# Reading a nanobody interface against an EthD domain protein

The starting design is a 121-residue nanobody (VHH) set against a largely helical face of an EthD domain-containing protein from Chloroflexota.

Starting nanobody: EVQLVESGGGLVQPGGSLRLSCAASGRITSSYDMGWFRQAPGKGRELVASIFDSGGRTYYPDSVEGRFTISRDNAKRMVYLQMNSLRAEDTAVYYCAAWEVTGVFTLIQYWGQGTQVTVSS

Target: MQKLVFVLQLRDDMGREEALRYWREAHGPIACKLPGLKKYVQDHATAALEGDLQFGGVAELWFDSREALESALASPEWRATLADVPNFAVLERSWGALVDEVAVV

Structure prediction before any mutation:
Amino acid sequence: MQKLVFVLQLRDDMGREEALRYWREAHGPIACKLPGLKKYVQDHATAALEGDLQFGGVAELWFDSREALESALASPEWRATLADVPNFAVLERSWGALVDEVAVV
Amino acid sequence: EVQLVESGGGLVQPGGSLRLSCAASGRITSSYDMGWFRQAPGKGRELVASIFDSGGRTYYPDSVEGRFTISRDNAKRMVYLQMNSLRAEDTAVYYCAAWEVTGVFTLIQYWGQGTQVTVSS
Repeated sequence: MQKLVFVLQLRDDMGREEALRYWREAHGPIACKLPGLKKYVQDHATAALEGDLQFGGVAELWFDSREALESALASPEWRATLADVPNFAVLERSWGALVDEVAVV
Repeated sequence: EVQLVESGGGLVQPGGSLRLSCAASGRITSSYDMGWFRQAPGKGRELVASIFDSGGRTYYPDSVEGRFTISRDNAKRMVYLQMNSLRAEDTAVYYCAAWEVTGVFTLIQYWGQGTQVTVSS
């Protein structure tokens, strides 16, 4: 399995609850249409362990292979997913990575 | 530079139909993805319909699927949104949009000025 992780910054001009609701209810279904997507999880950040909360959440997306992941990122569904991100988040202040998921326990 | 101009909005009764048009000019080509977003009073902007590539694929959220149809005429540089079975909750400003993704997640978006659609008795 290959995994894509995005750390999202929510818009400052929306209430946090509103932006997270949009992410779950409006954006989520768009992202679910990605070809080859096997699992999609949204981690909504609820509290900082210390200090102020520094981000909105993390999107985690799983694919069977690196090839399937790269094909999804080249798809029109990916372009639609990104076109919707500004409705709840700040794409320019968000970032992503390909990761190896290592189960330690 | 890209310019998008919407038309066709107006007042319509519930159950009625409207057809929105979007004229594109400037550097825009048939290779841009295009679509419609809407913003209801007191809500954020949401995607309503997308048309990809040269018109081969489309996307609709569940709230409008089966009622709205997006199409494009590449020769005329036009994108249309046919809205049928309109409901009060479809009342919003409708924006034509075009976008391009370069690399993996660099987004370039262009927006029209918006056209008001009001569904009311």

Numbering runs sequentially along each chain, not by an antibody scheme. All structures and outcomes here are computed predictions, not laboratory measurements.

The binder's CDR3 lies along the target's Trp78, Arg79, Leu82 and Ala83, also reaching Phe6, Pro86 and Leu91. CDR2 covers target Pro76, Glu77, Ala80, Ile30 and Lys33, while binder Asp33 and Asp53 form salt bridges with target Arg79. The framework joins in, with binder Arg45, Glu46 and Leu47 near target Tyr22, Asn87 and Ile30.

Each step makes a substitution in the binder and compares it with the baseline, the best design so far.

## 1. Thr106 to Ser

Thr106 in CDR3 has no steady target contact. After the change to Ser, the binder is predicted to lose affinity relative to the baseline, so Thr stays.

Serine only grazes target Leu82 and Leu91, and the framework loses its packing on target Tyr22 and Ile30. Threonine's branched side chain may help hold the loop's shape.

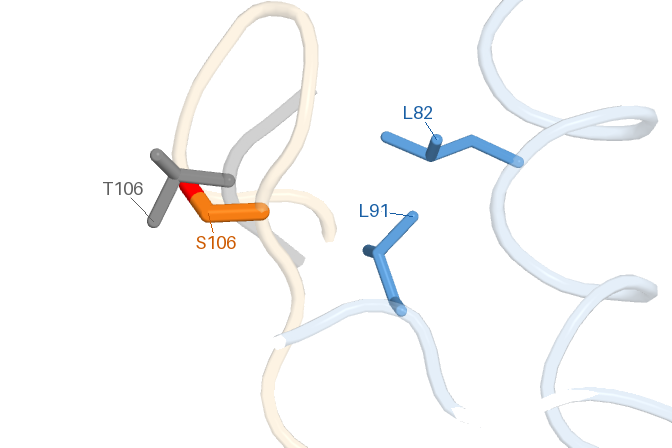
Thr106 to Ser near target Leu82 and Leu91, with the old side chain gray, the new one orange and target residues blue. Here and below, any dashes link polar atoms that lie close in one sampled model; only those that persist from model to model count as bonds in the text.

## 2. Tyr59 to Lys

Tyr59 in CDR2 packs against target Ile30 and Lys33. With Lys, the design is expected to rank below the baseline as a binder, and Tyr is retained.

Lysine leaves that patch for a salt bridge with target Glu77. An exposed ion pair apparently does not repay the lost packing.

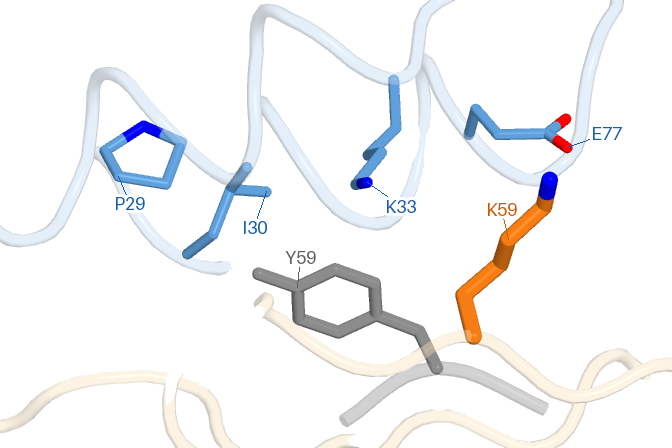
Tyr59 to Lys, with target Pro29, Ile30, Lys33 and Glu77.

## 3. Leu107 to Arg

Leu107 in CDR3 nestles among target Leu82, Ala83, Pro86 and Leu91. Relative to the baseline, Arg seems to disfavor the modelled complex and is dropped.

Arginine holds only target Leu91. The pose shifts, the framework releases target Tyr22, and binder Leu47 moves from target Ile30 to Ala80. This nonpolar patch probably accommodates a charge poorly.

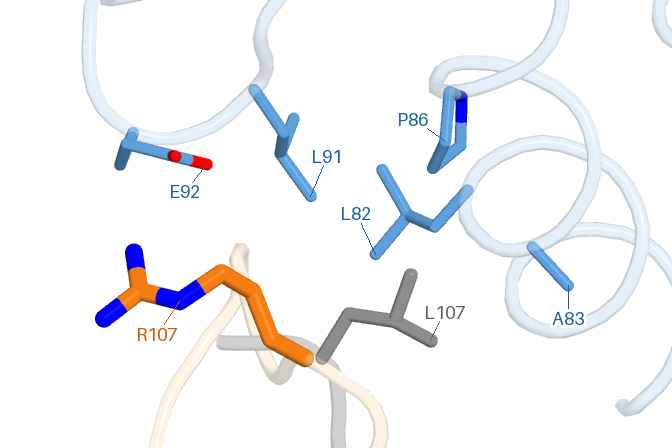
Leu107 to Arg, with target Leu82, Ala83, Pro86, Leu91 and Glu92.

## 4. Trp99 to His

Trp99 in CDR3 rests on target Arg79 and Ala83 and hydrogen bonds to the Arg79 backbone. The predicted effect of His on binding is strongly negative, so Trp remains.

The variant has no reliable placement on the target. Histidine can donate a hydrogen bond, but likely lacks the indole's reach and packing area.

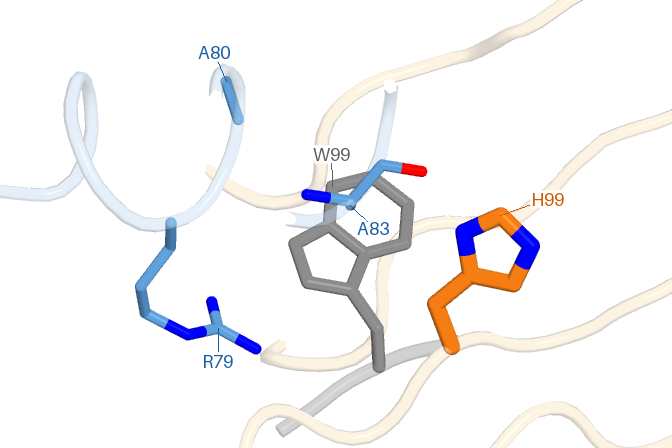
Trp99 to His, with target Arg79, Ala80 and Ala83.

## 5. Leu107 to Met

Here Met replaces the leucine that touches target Leu82, Ala83, Pro86 and Leu91. The prediction comes out strongly unfavorable for binding, and the baseline stands.

Methionine touches the same residues, so local contacts do not explain the drop. The pose does shift: binder Arg45 trades backbone hydrogen bonds with target Tyr22 and Asn87 for one with Arg11, and binder Glu46 leaves Tyr22. Leucine's shape may help seat the whole nanobody.

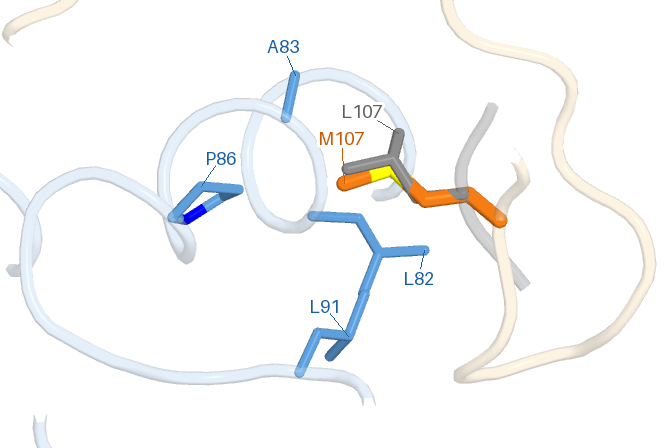
Leu107 to Met, with target Leu82, Ala83, Pro86 and Leu91.

## 6. Asp53 to Glu

Asp53 in CDR2 forms a salt bridge with target Arg79. After the change to Glu, the binder is expected to gain affinity, and this becomes the baseline.

The salt bridge persists. Binder Phe52 gains packing on target Glu77, while binder Arg45 loses its backbone hydrogen bond to target Tyr22. The longer side chain may let CDR2 settle more comfortably.

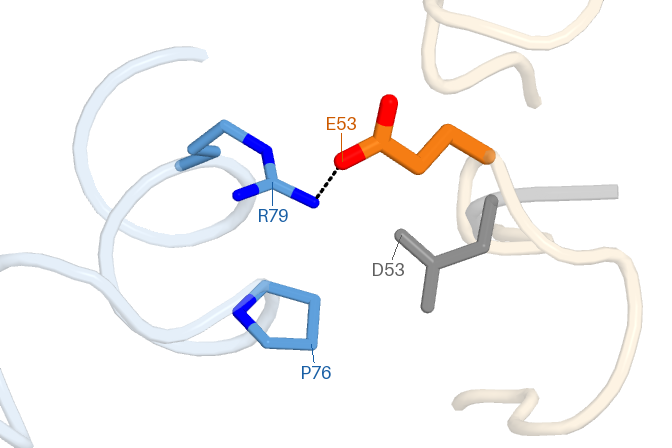
Asp53 to Glu, with target Pro76 and Arg79.

## 7. Leu107 to Asn

Leu107 still covers the target's patch from Leu82 to Leu91. With Asn, the design is predicted to rank below the baseline as a binder, so Leu stays.

Asparagine merely brushes target Leu91 and Glu92. The pose moves, costing binder Leu47's contact with target Ile30 and binder Arg57's salt bridge to target Glu77. Since Arg and Met also shift the pose, both nonpolar character and shape seem to matter.

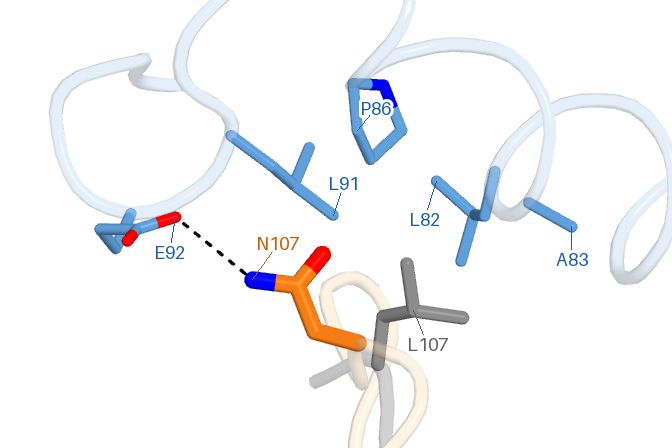
Leu107 to Asn, with target Leu82, Ala83, Pro86, Leu91 and Glu92.

## 8. Gln109 to Met

Gln109 in CDR3 hydrogen bonds to the backbone of target Ala83. Relative to the baseline, Met seems to favor the modelled complex, and it is carried forward with Glu53.

Methionine packs on Ala83 instead. A hydrogen bond at an interface edge competes with water, so nonpolar cover may be worth more here.

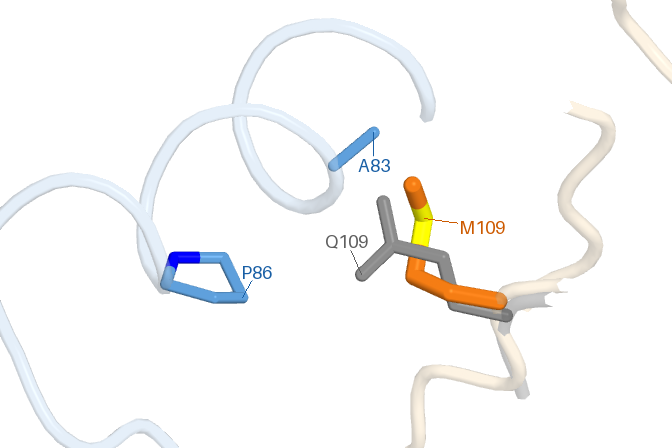
Gln109 to Met, with target Ala83 and Pro86.

## 9. Arg57 to Met

Arg57 in CDR2 lies against target Pro76 and forms a salt bridge with Glu77. The computed effect of Met on binding is strongly negative, and Arg is kept.

No convincing binding arrangement emerges. Methionine offers the target's Glu77 no hydrogen bond donor, which is a plausible cause.

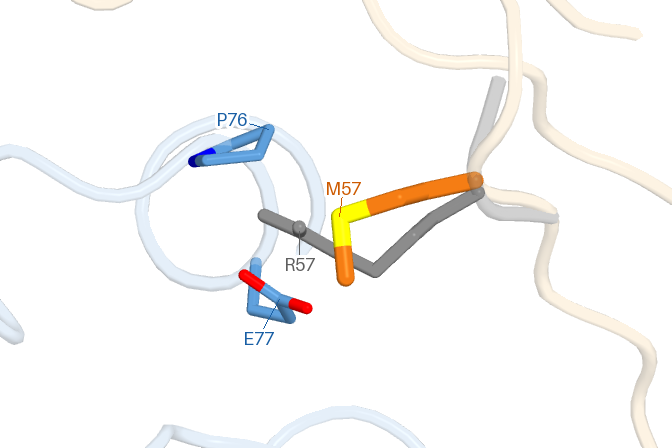
Arg57 to Met, with the variant laid onto the earlier design's pose beside target Pro76 and Glu77.

## 10. Trp99 to Tyr

Trp99 now spans target Arg79, Ala80 and Ala83, keeping its hydrogen bond to the Arg79 backbone. The prediction rates Tyr as strongly unfavorable for binding, leaving the baseline unchanged.

As with His, the model cannot place the binder confidently. An aromatic donor is apparently insufficient without the indole's size and geometry.

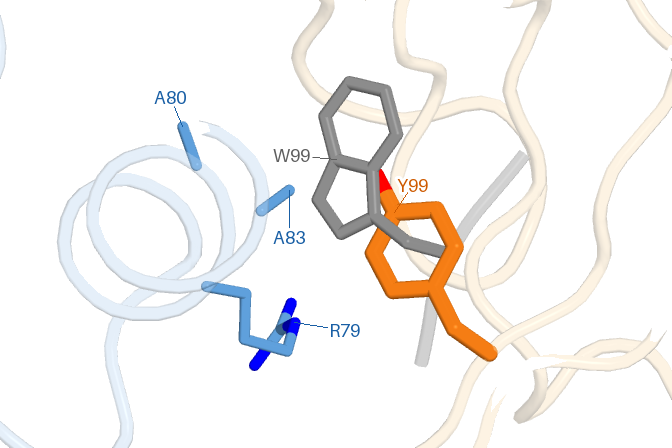
Trp99 to Tyr, with target Arg79, Ala80 and Ala83.

## 11. Tyr59 to Thr

Tyr59 leans on target Ile30 and Lys33. After the change to Thr, the binder is predicted to lose much affinity, so Tyr stays.

Threonine reaches Lys33 but not Ile30. New backbone hydrogen bonds link binder Tyr60 to target Lys33 and binder Arg45 to target Tyr22, though Arg45 loses its bond to target Asn87. The small, polar side chain probably covers too little surface.

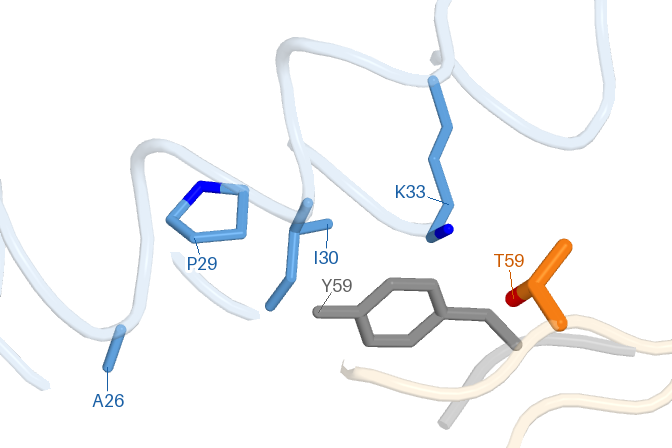
Tyr59 to Thr, with target Ala26, Pro29, Ile30 and Lys33.

## 12. Phe52 to Ser

Phe52 in CDR2 packs on target Pro76 and Glu77. With Ser, the design is expected to rank above the baseline as a binder and replaces it, keeping Glu53 and Met109.

Serine still touches Pro76, and binder Asp33 now packs against target Arg79. Removing the ring may let neighboring residues approach the helix more closely.

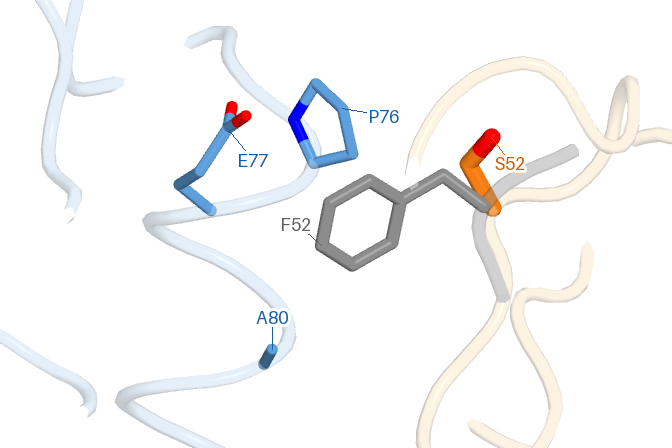
Phe52 to Ser, with target Pro76, Glu77 and Ala80.

## 13. Arg57 to Ser

Arg57 still touches target Pro76 and pairs with Glu77. Relative to the baseline, Ser seems to leave modelled complex formation about the same, and Arg is retained.

Serine keeps the Pro76 contact and hydrogen bonds to Glu77. A neutral donor may therefore suffice, although Met was tried while the binder still had Phe52, which clouds the comparison.

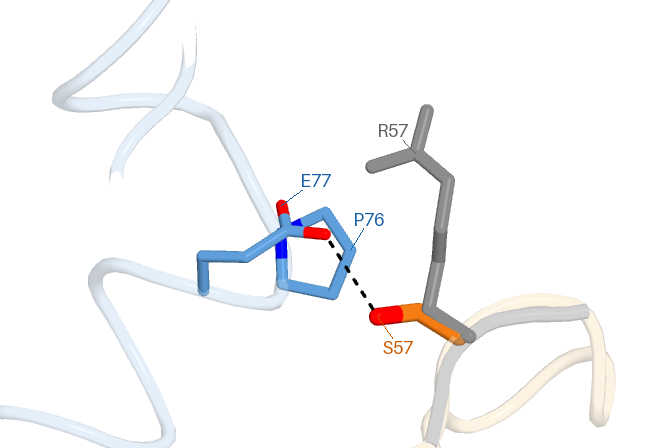
Arg57 to Ser, with target Pro76 and Glu77.

## 14. Ser50 to Ile

Ser50 in CDR2 only skims target Ala80. The predicted effect of Ile on binding is negative, so Ser remains.

Isoleucine packs on Ala80, and contacts appear with target Tyr22 and Leu73. However, binder Ser52, Tyr59 and Trp99 lose their packing on target Pro76, Pro29 and Arg79, respectively. Branching close to the backbone may disturb these neighbors.

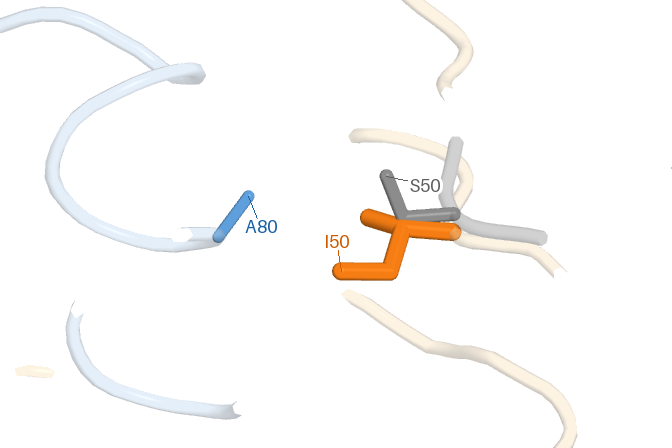
Ser50 to Ile, with target Ala80.

## 15. Tyr59 to Thr, alongside Ser52

In this baseline, Tyr59 covers target Pro29 as well as Ile30 and Lys33. The prediction marks Thr as unfavorable for binding, and it is not adopted.

Threonine hardly reaches Ile30 or Lys33. Binder Tyr60 again gains a backbone hydrogen bond to target Lys33, while binder Trp99 loses target Ala80. The penalty is milder than before, but poor coverage remains the likely cause.

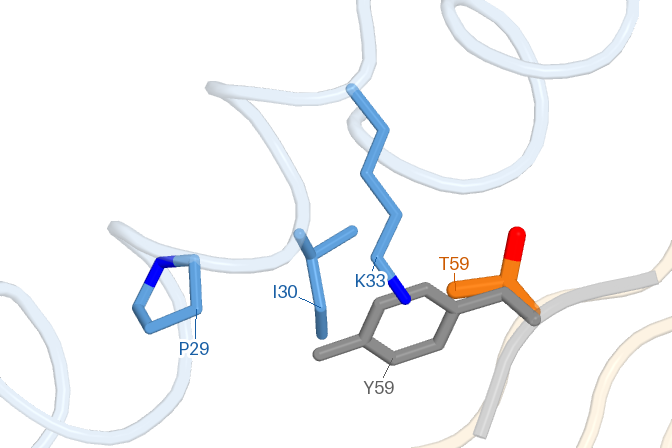
Tyr59 to Thr, with target Pro29, Ile30 and Lys33.

## 16. Tyr59 to Ile

Ile now replaces the ring that covers target Pro29, Ile30 and Lys33. After this substitution, the binder is expected to roughly match the baseline in affinity, and Tyr stays.

Isoleucine packs on target Lys33 and Glu77. Binder Arg57 also gains packing on Glu77, while binder Trp99 loses target Ala80. Contact with Ile30 thus seems dispensable if enough nonpolar bulk packs nearby, which Thr and Lys may not supply.

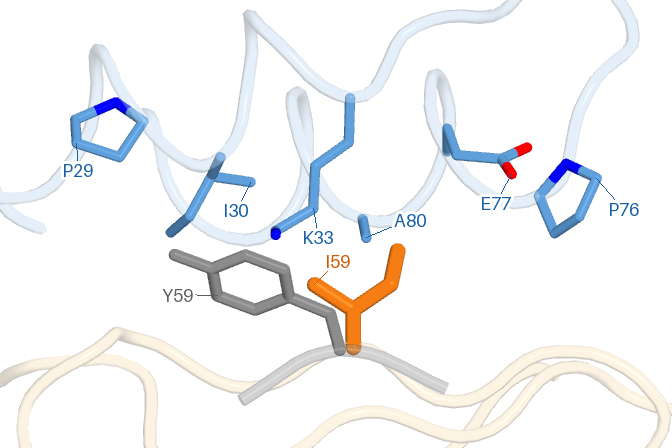
Tyr59 to Ile, with target Pro29, Ile30, Lys33, Pro76, Glu77 and Ala80.

## 17. Ser50 to Tyr

Ser50 has just its light contact with target Ala80. With Tyr, the design is predicted to rank alongside the baseline as a binder, and Ser is kept.

Tyrosine packs on Ala80 and binder Val104 gains target Leu73, without the losses seen with Ile. Shape therefore seems to matter more than size here.

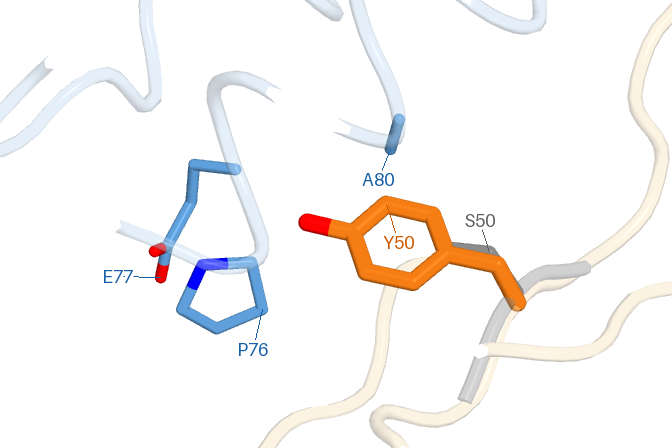
Ser50 to Tyr, with target Pro76, Glu77 and Ala80.

## 18. Arg57 to Trp

Arg57 packs on target Pro76 and bridges to Glu77. Relative to the baseline, Trp seems to leave modelled complex formation essentially unaffected, so Arg stays.

Tryptophan covers target Pro76, Glu77 and Ala80 and hydrogen bonds to Glu77, consistent with a donor being useful here. The added packing may be offset as binder Tyr59 loses target Pro29 and binder Trp99 loses target Ala80.

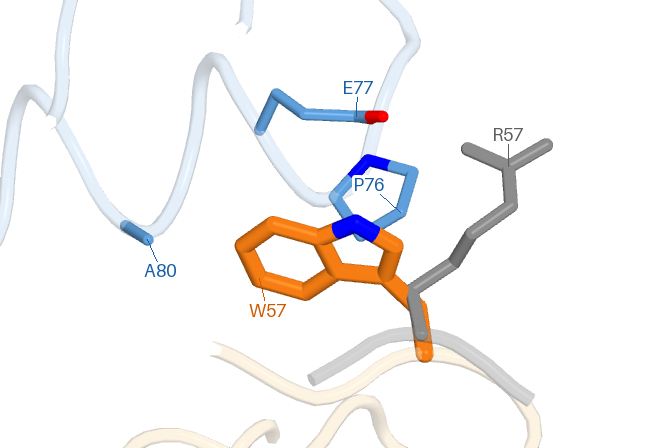
Arg57 to Trp, with target Pro76, Glu77 and Ala80.

## The best design and what the target wants

The best design comes from step 12 and combines Asp53 to Glu, Gln109 to Met and Phe52 to Ser. It is predicted to bind far better than the start, with a confidently modelled interface.

Final nanobody: EVQLVESGGGLVQPGGSLRLSCAASGRITSSYDMGWFRQAPGKGRELVASISESGGRTYYPDSVEGRFTISRDNAKRMVYLQMNSLRAEDTAVYYCAAWEVTGVFTLIMYWGQGTQVTVSS

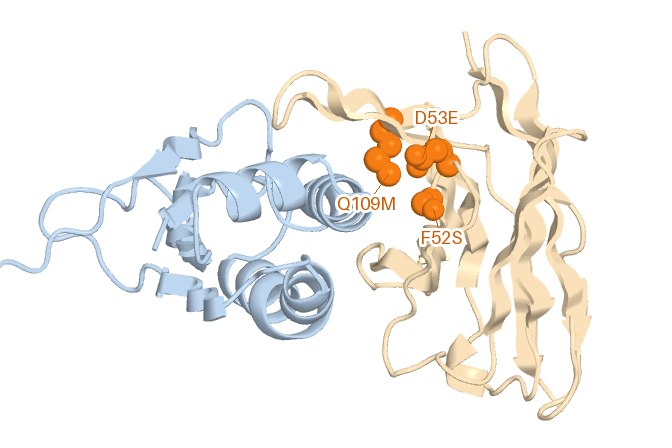
The whole final complex, with the target pale blue, the binder pale orange and side chains that differ from the start as orange spheres.

The predictions favor a CDR3 anchored by Trp99, on target Arg79, Ala80 and Ala83, and Leu107, on target Leu82, Ala83, Pro86 and Leu91. Neither tolerates the replacements tried. They also favor nonpolar Met109 against target Ala83, and Thr over Ser at binder position 106. Binder Asp33, Val101, Val104, Phe105 and the framework make contacts too, but were never varied.

In CDR2, the predictions favor small Ser at 52 and Glu over Asp at 53, although that salt bridge is not among the final model's contacts. Position 57 appears to need a hydrogen bond donor for target Glu77, whether Arg, Ser or Trp. Position 59 suits a sizeable, largely nonpolar side chain such as Tyr or Ile, and position 50 accepts Ser or Tyr.

The predictions argue against smaller rings at binder position 99, polar residues or even Met at 107, Met at 57, Lys or Thr at 59, and Ile at 50. They also discourage chasing a new local contact that unseats the rest of the interface.